# Designing a minibinder against an IDEAL domain-containing protein

Our target is an IDEAL domain-containing protein from Enterococcus canis.

Target sequence: MTVMVAVKDKKEFLSWLVNQQAFSRREIIWILNYLINHEAILMNVRIVEKADKTTRGLMIQSGDNHRPMILSLEGKEFHDPDQIFHEIRMNWKKDLFLECRFPEAWQEPLYLKVLEDNPFASWNEVDEEIDQEITAFLEKEAQAHEKADLLREIDEALESGDQETFIRLSEQLKQHS

Starting binder: MSEDELLARFAEQYPAEFEFLQRFQAVPSDGALGSHLREIAASGDDEELEKVFQLFARKVREYRRERVARRERQ

Structure prediction before any mutation:
Amino acid sequence: MTVMVAVKDKKEFLSWLVNQQAFSRREIIWILNYLINHEAILMNVRIVEKADKTTRGLMIQSGDNHRPMILSLEGKEFHDPDQIFHEIRMNWKKDLFLECRFPEAWQEPLYLKVLEDNPFASWNEVDEEIDQEITAFLEKEAQAHEKADLLREIDEALESGDQETFIRLSEQLKQHS
Amino acid sequence: MSEDELLARFAEQYPAEFEFLQRFQAVPSDGALGSHLREIAASGDDEELEKVFQLFARKVREYRRERVARRERQ
């Protein structure tokens, strides 16, 4: 069962995006504000990656970029802001797949809360063995990263003379081994 | 295709996920996953390689989402 992303959460993310990220074209800000203020339309906005792999995808990206906004319709690209905005307004009942590119997106909780799996992605066609190998790799690296963080904290406790913290974290380290 | 070329291609298509992997200094070249990636790359099956990249990126996203949720509970 797919859990639908709440419109309120999308609104919060897009509001953050407009206020905290630098976009080179003001038309991007116009489009984002339009979506923020029209919840019936925003309900059909699905925030994904690789929007060009969808049937109706809009990609926006922050920073100084000569192609900061691209609408992909059935494999054709559109770059004209007026044409893009017109399409969004006229076809508001259809799903719009929105890709937002901005620095350090993977550290932004508001983004991660609203990001959906791209329904046009082909990852379910990957061999189960490879799927399991990726999972194992990431779990191994996550555990190593947690262990490295723990070791750093232990060194800090030792350097500061915090014996209570040192003992506690040292016990945690034994459980990660 | 070399490991450096494979990583460069992944980084081009999935820059956020690549940045995350760089923090771990993770190298998948050692073991079954690395062997499969090199095998796919050598076959020239760009479509299959892209599917694997998408799955990898999806799992990185899932891991990040779960880590954020864990921090909120603590």

Every structure and outcome here is a computational prediction, untested by experiment.

## 1. E17A, K59V and R61D

We begin with E17A, K59V and R61D in the binder, and the variant ranks worse than the starting design. In the start, the binder's K59 forms a salt bridge with target D131 and a hydrogen bond to T135, while its R61 pairs with target E49. Valine cannot make those bonds, and aspartate would face E49 with a like charge. Those losses may outweigh removing E17's repulsion with E49, but the variant has no reliable pose to inspect. We keep the start.

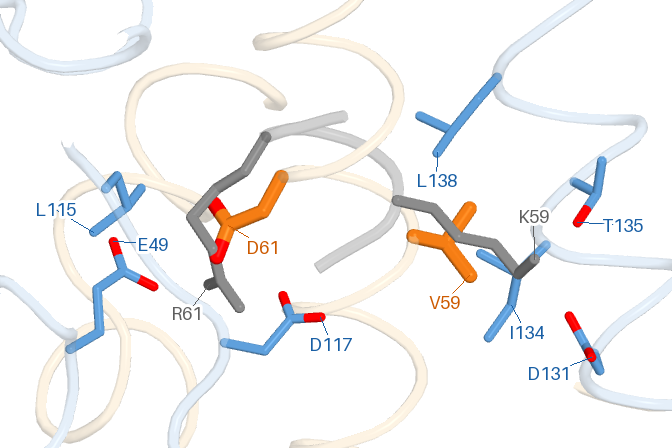
Binder substitutions R61D and K59V near target E49, D131 and T135, with old side chains gray, new ones orange and target residues blue. These views use one predicted model apiece and draw its polar contacts as dashes; the text counts only contacts that most of the models share.

## 2. R64M and A69L

Next come R64M and A69L in the binder's fourth helix, together computed to be strongly favorable. M64 still touches target W106, though it gives up arginine's hydrogen bond to that backbone and its contact with L112. A69 had no lasting contact, whereas L69 reaches target P109 and K113. The binder's V68 and E72 also join in, against target L112 and P109 respectively. Extending the nonpolar interface plausibly explains the gain, and this becomes the running best.

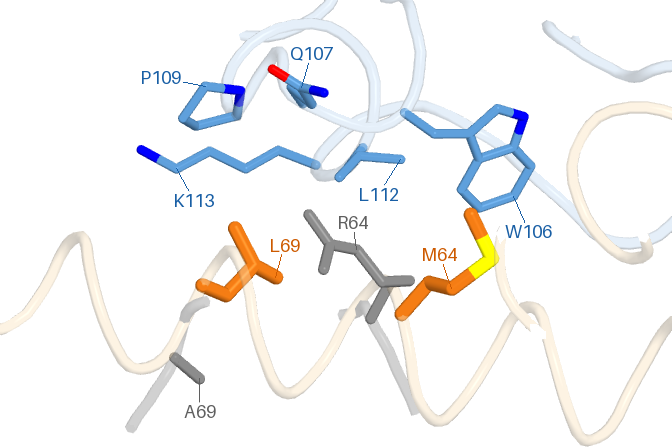
R64M and A69L with target W106, P109, L112 and K113.

## 3. M64Y and E72Q

With M64Y and E72Q, the ranking is essentially unchanged. Tyrosine rests against target W106 as methionine did, and glutamine takes over glutamate's contact with target P109. Proline offers no charge to pair with, so removing one may matter little. Neither substitution is kept.

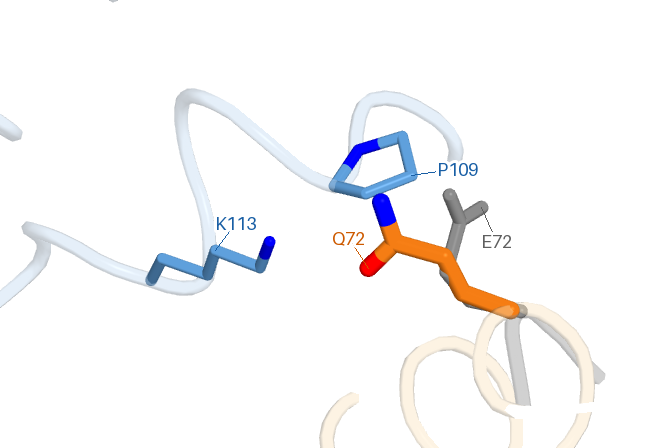
E72Q beside target P109 and K113.

## 4. L33M and V52I

The conservative pair L33M and V52I is predicted to be deleterious. In the binder's third helix, L33 touches target E133, I134 and F137, and methionine loses E133. I52, in the fourth helix, meets target V126 and I130 just as valine did. Shape may matter on this hydrophobic surface, but the small contact changes don't settle the cause. We drop both.

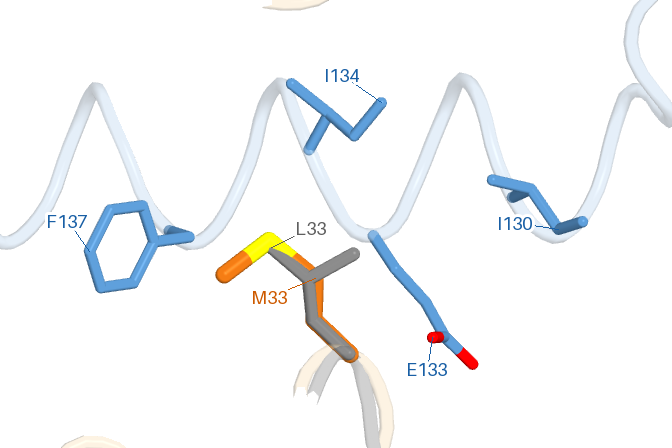
L33M among target I130, E133, I134 and F137.

## 5. A16L, Y63R and M64Y

Now take A16L, Y63R and M64Y, which rank far better than the running best. L16, in the binder's second helix, offers target W106 more nonpolar surface than alanine, and Y64 also lies against that ring. Y63 touched target A142; arginine instead runs along L138 and forms a salt bridge with E139.

Either the fuller cover of W106 or the new charge pair could help. M64Y already appeared in a neutral variant, which hints at the other substitutions without proving it. All three are carried forward.

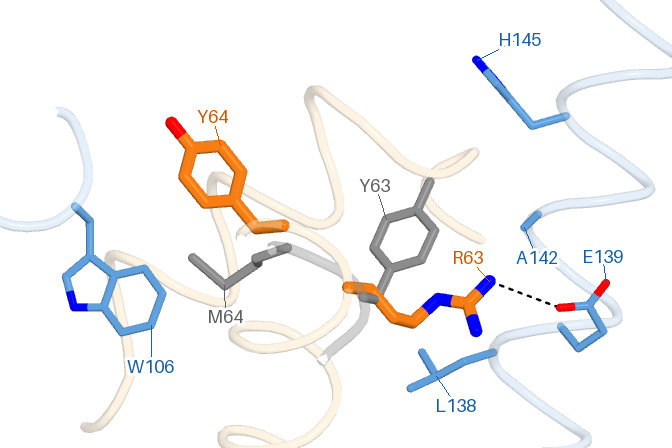
Y63R and M64Y with target W106, L138, E139 and A142.

## 6. F56L and R61F

F56L with R61F is computed to be unfavorable. L56 keeps phenylalanine's partners, target I134, F137 and L138, with a smaller side chain. F61 stays on target W106 and adds L112 and L115, but the salt bridge to E49 is gone. The first variant also removed that bridge and also ranked worse, so it may be worth more than extra nonpolar contact. The running best stands.

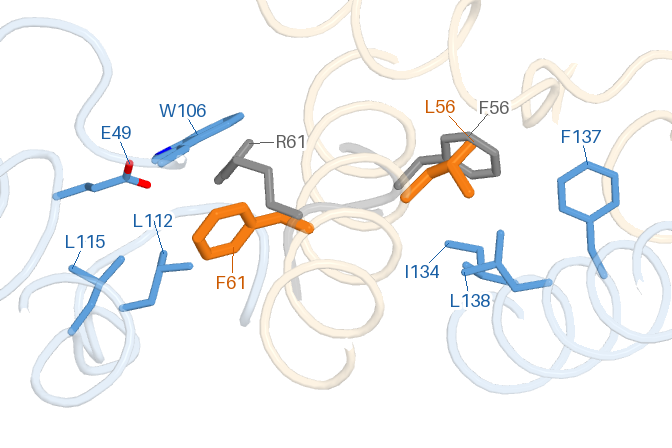
R61F and F56L with target E49, W106, L112, L115, I134, F137 and L138.

## 7. E3L and H36L

Introducing E3L and H36L makes the design rank worse. Position 3, in the binder's first helix, stays clear of the target with either residue. H36 lay against target F137, while leucine meets I130 and E133, and the binder's I40 loses target I130 and I134. Leucine also cannot hydrogen-bond to E133, as histidine did in the starting design, so a polar ring may suit this mixed surface better. We keep neither.

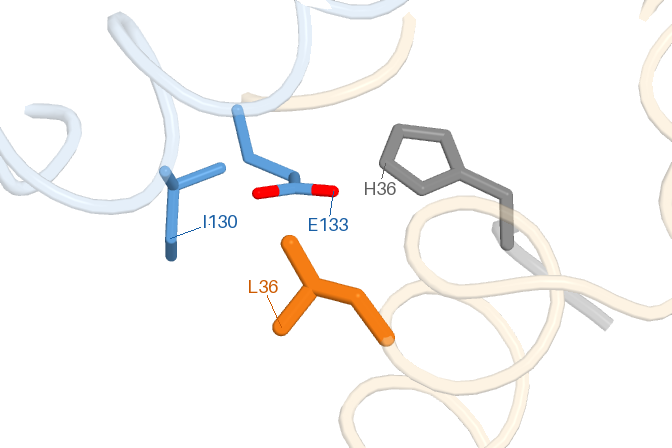
H36L near target I130 and E133, with the old binder laid onto the new pose.

## 8. L16Y and V60W

Two larger aromatics, L16Y and V60W, are predicted to be strongly deleterious. Y16 retains target W106 and adds P103. W60 leaves valine's partner, target L138, for W106, and the binder as a whole shifts. Crowding around W106 is a reasonable inference, though we can't assign it to one ring. L16 and V60 stay.

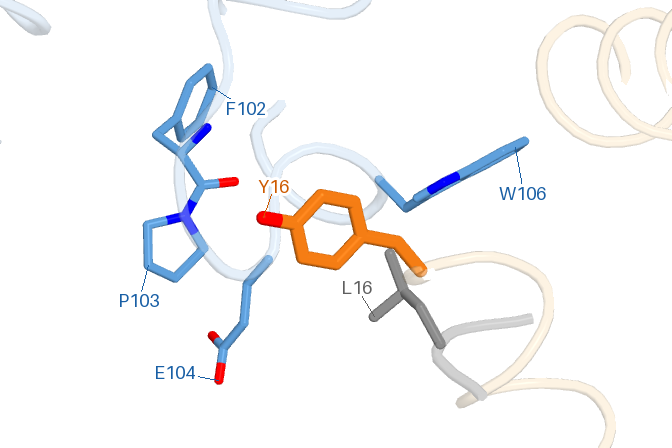
L16Y beside target F102, P103, E104 and W106.

## 9. F24L and R58F

The variant with F24L and R58F ranks better. Neither F24 in the running best nor its replacement makes a lasting target contact. R58 touched target D117 and W123 and formed a salt bridge with D117; phenylalanine keeps both neighbors without the bridge. An aromatic ring against tryptophan may more than repay an exposed charge pair.

Elsewhere, the binder's R23 gains target L138 and its V27 gains F137, so F24L could be acting indirectly. Both substitutions enter the running best.

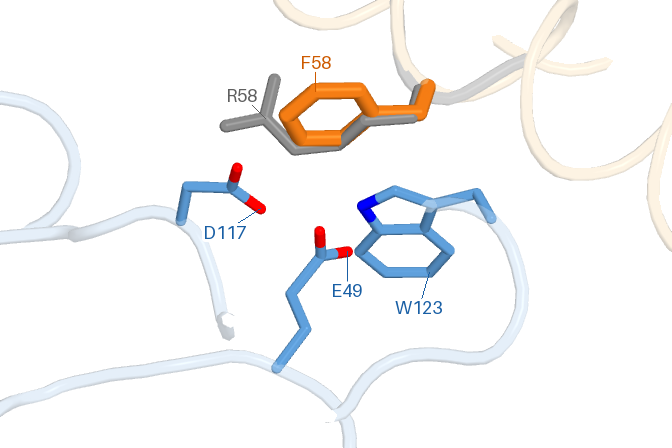
R58F with target E49, D117 and W123.

## 10. Q54F, L55M and R63K

Q54F, L55M and R63K together rank far worse. Q54 rested against target W123, but phenylalanine meets K50 instead. M55 keeps leucine's contacts with target W123, V126 and I134 and loses D131. K63 preserves the L138 contact and E139 salt bridge.

The binder's V52 also loses target V126, and its F56 loses L138, which suggests a poorer seating of the fourth helix. Nothing is carried forward.

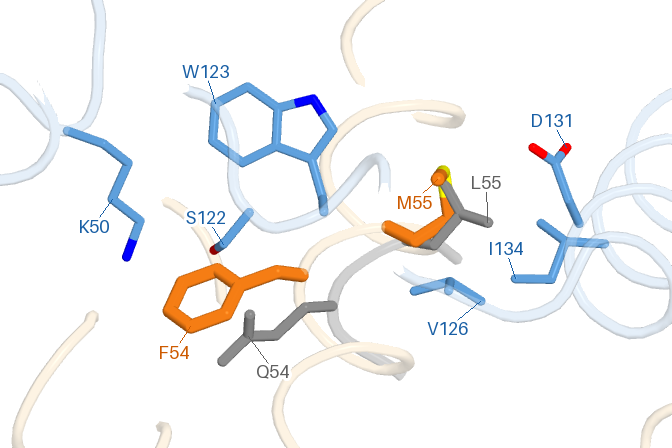
L55M and Q54F with target K50, S122, W123, V126, D131 and I134.

## 11. L33Y, K51F and F56Y

The combination of L33Y, K51F and F56Y is computed to be highly unfavorable. Y33 keeps target F137 but trades E133 and I134 for E141. F51 leaves target S122 and the E125 salt bridge for D127 and I130, and Y56 loses target F137. The binder shifts, probably because these rings don't fit its earlier seating. The running best is unchanged.

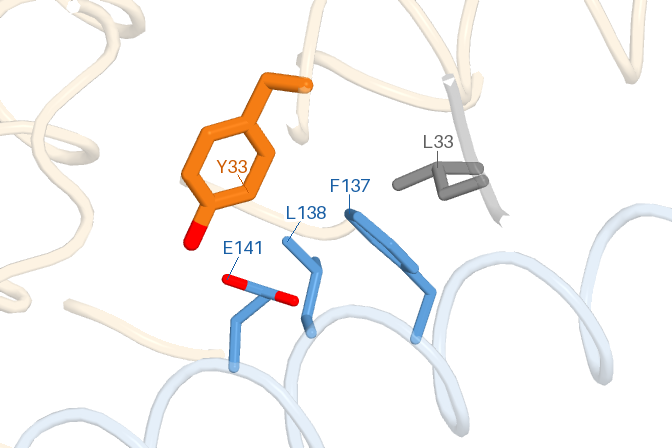
L33Y near target F137, L138 and E141, with the old binder laid onto the new pose.

## 12. V27N, H36N and Q54D

What about V27N, H36N and Q54D? They are predicted to be deleterious. V27, in a binder loop, leaned on target F137, whereas asparagine only grazes E141. N36 keeps the hydrogen bond to target E133 but loses histidine's contacts with E129 and I130. D54 exchanges target W123 for a hydrogen bond to S122. These short polar side chains seem to cover too little nonpolar surface, and we leave them behind.

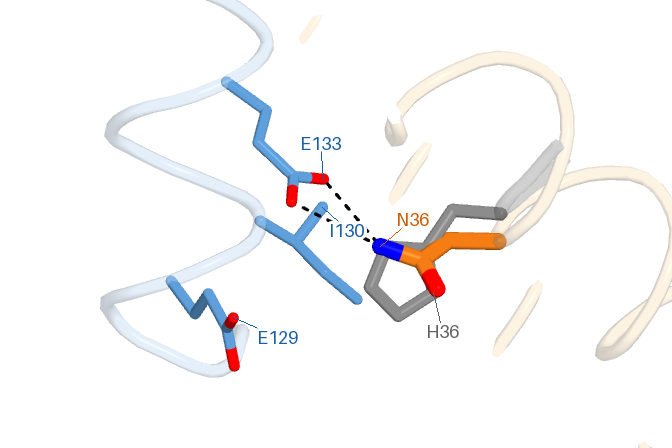
H36N with target E129, I130 and E133.

## 13. L33I and F56Y

With L33I and F56Y, the design ranks far worse. Isoleucine holds none of leucine's contacts with target E133, I134 and F137, and Y56 keeps I134 and F137 but loses L138. Branching near the backbone may spoil the fit at 33, while a hydroxyl may be unwelcome in the hydrophobic patch at 56. We retain L33 and F56.

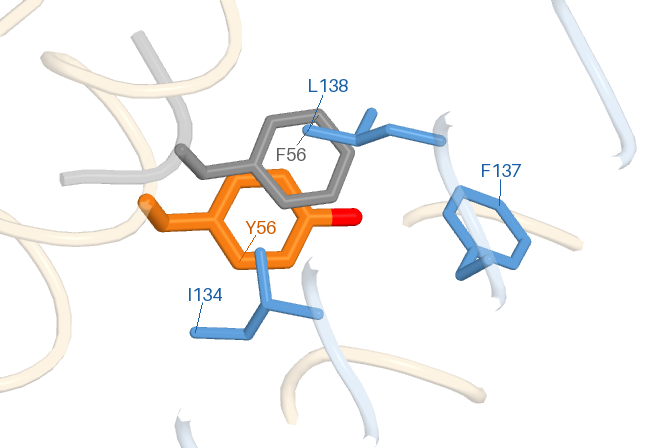
F56Y against target I134, F137 and L138.

## 14. Q54E and R63E

Q54E and R63E are predicted to be neutral as a pair. E54 stays against target W123, unlike the earlier aspartate and phenylalanine, and adds a hydrogen bond to S122. E63 loses the salt bridge to target E139 and only brushes L138. Either that bridge matters little or the new hydrogen bond offsets its loss. The running best holds.

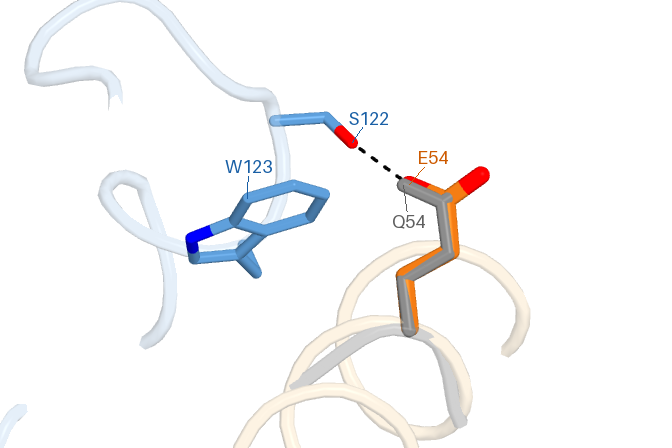
Q54E beside target S122 and W123.

## 15. F56R, R65F and E72D

F56R, R65F and E72D are computed to be strongly unfavorable. No dependable pose emerges, so we reason from the old contacts. Arginine at 56 would bring a charge to target I134, F137 and L138. Phenylalanine at 65 cannot reproduce arginine's hydrogen bonds to the backbone of target L112 and L115, and D72 has less reach toward target P109. None is kept.

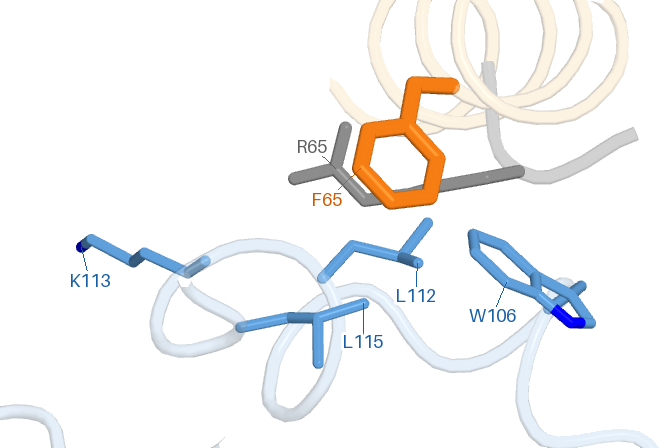
R65F with target W106, L112, K113 and L115.

## What this target wants

The overall best is variant 9, which ranks far better than the start and has a confidently predicted interface. It carries A16L, F24L, R58F, Y63R, R64Y and A69L.

Final binder: MSEDELLARFAEQYPLEFEFLQRLQAVPSDGALGSHLREIAASGDDEELEKVFQLFAFKVRERYRERVLRRERQ

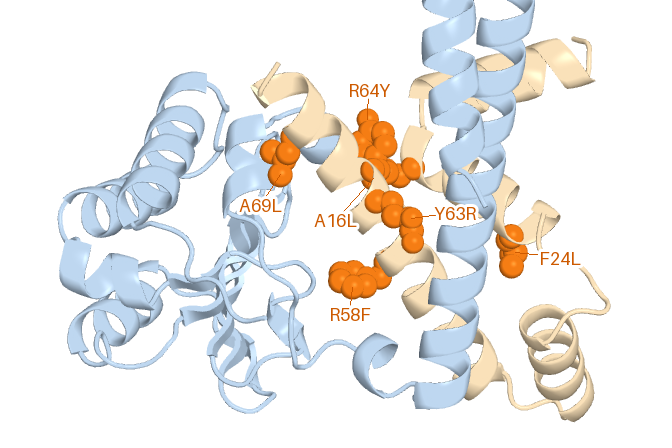
The final complex, with the target pale blue, the binder pale orange and side chains that differ from the start as orange spheres.

The predictions favor a closely fitted hydrophobic center: the binder's L33, V52, L55, F56 and V60 on the target surface from W123 to L138, particularly I134 and F137. Around target W106, they favor leucine at binder position 16 and tyrosine or methionine at 64, extended by L69 toward target P109 and L112. Target W123 suits phenylalanine at binder 58 and glutamine or glutamate at 54.

The favored polar contacts join binder K51 to target E125, K59 to D131, R61 to E49, H36 to E133, and R65 to the backbone of L112 and L115. Charge looks more negotiable at binder positions 58, 63 and 72.

Because substitutions always came in groups, each preference is an inference. Still, the predictions argue against replacing L33 or F56, even conservatively, against larger rings at 16 and 60 together, and against giving up the salt bridges at 51, 59 and 61.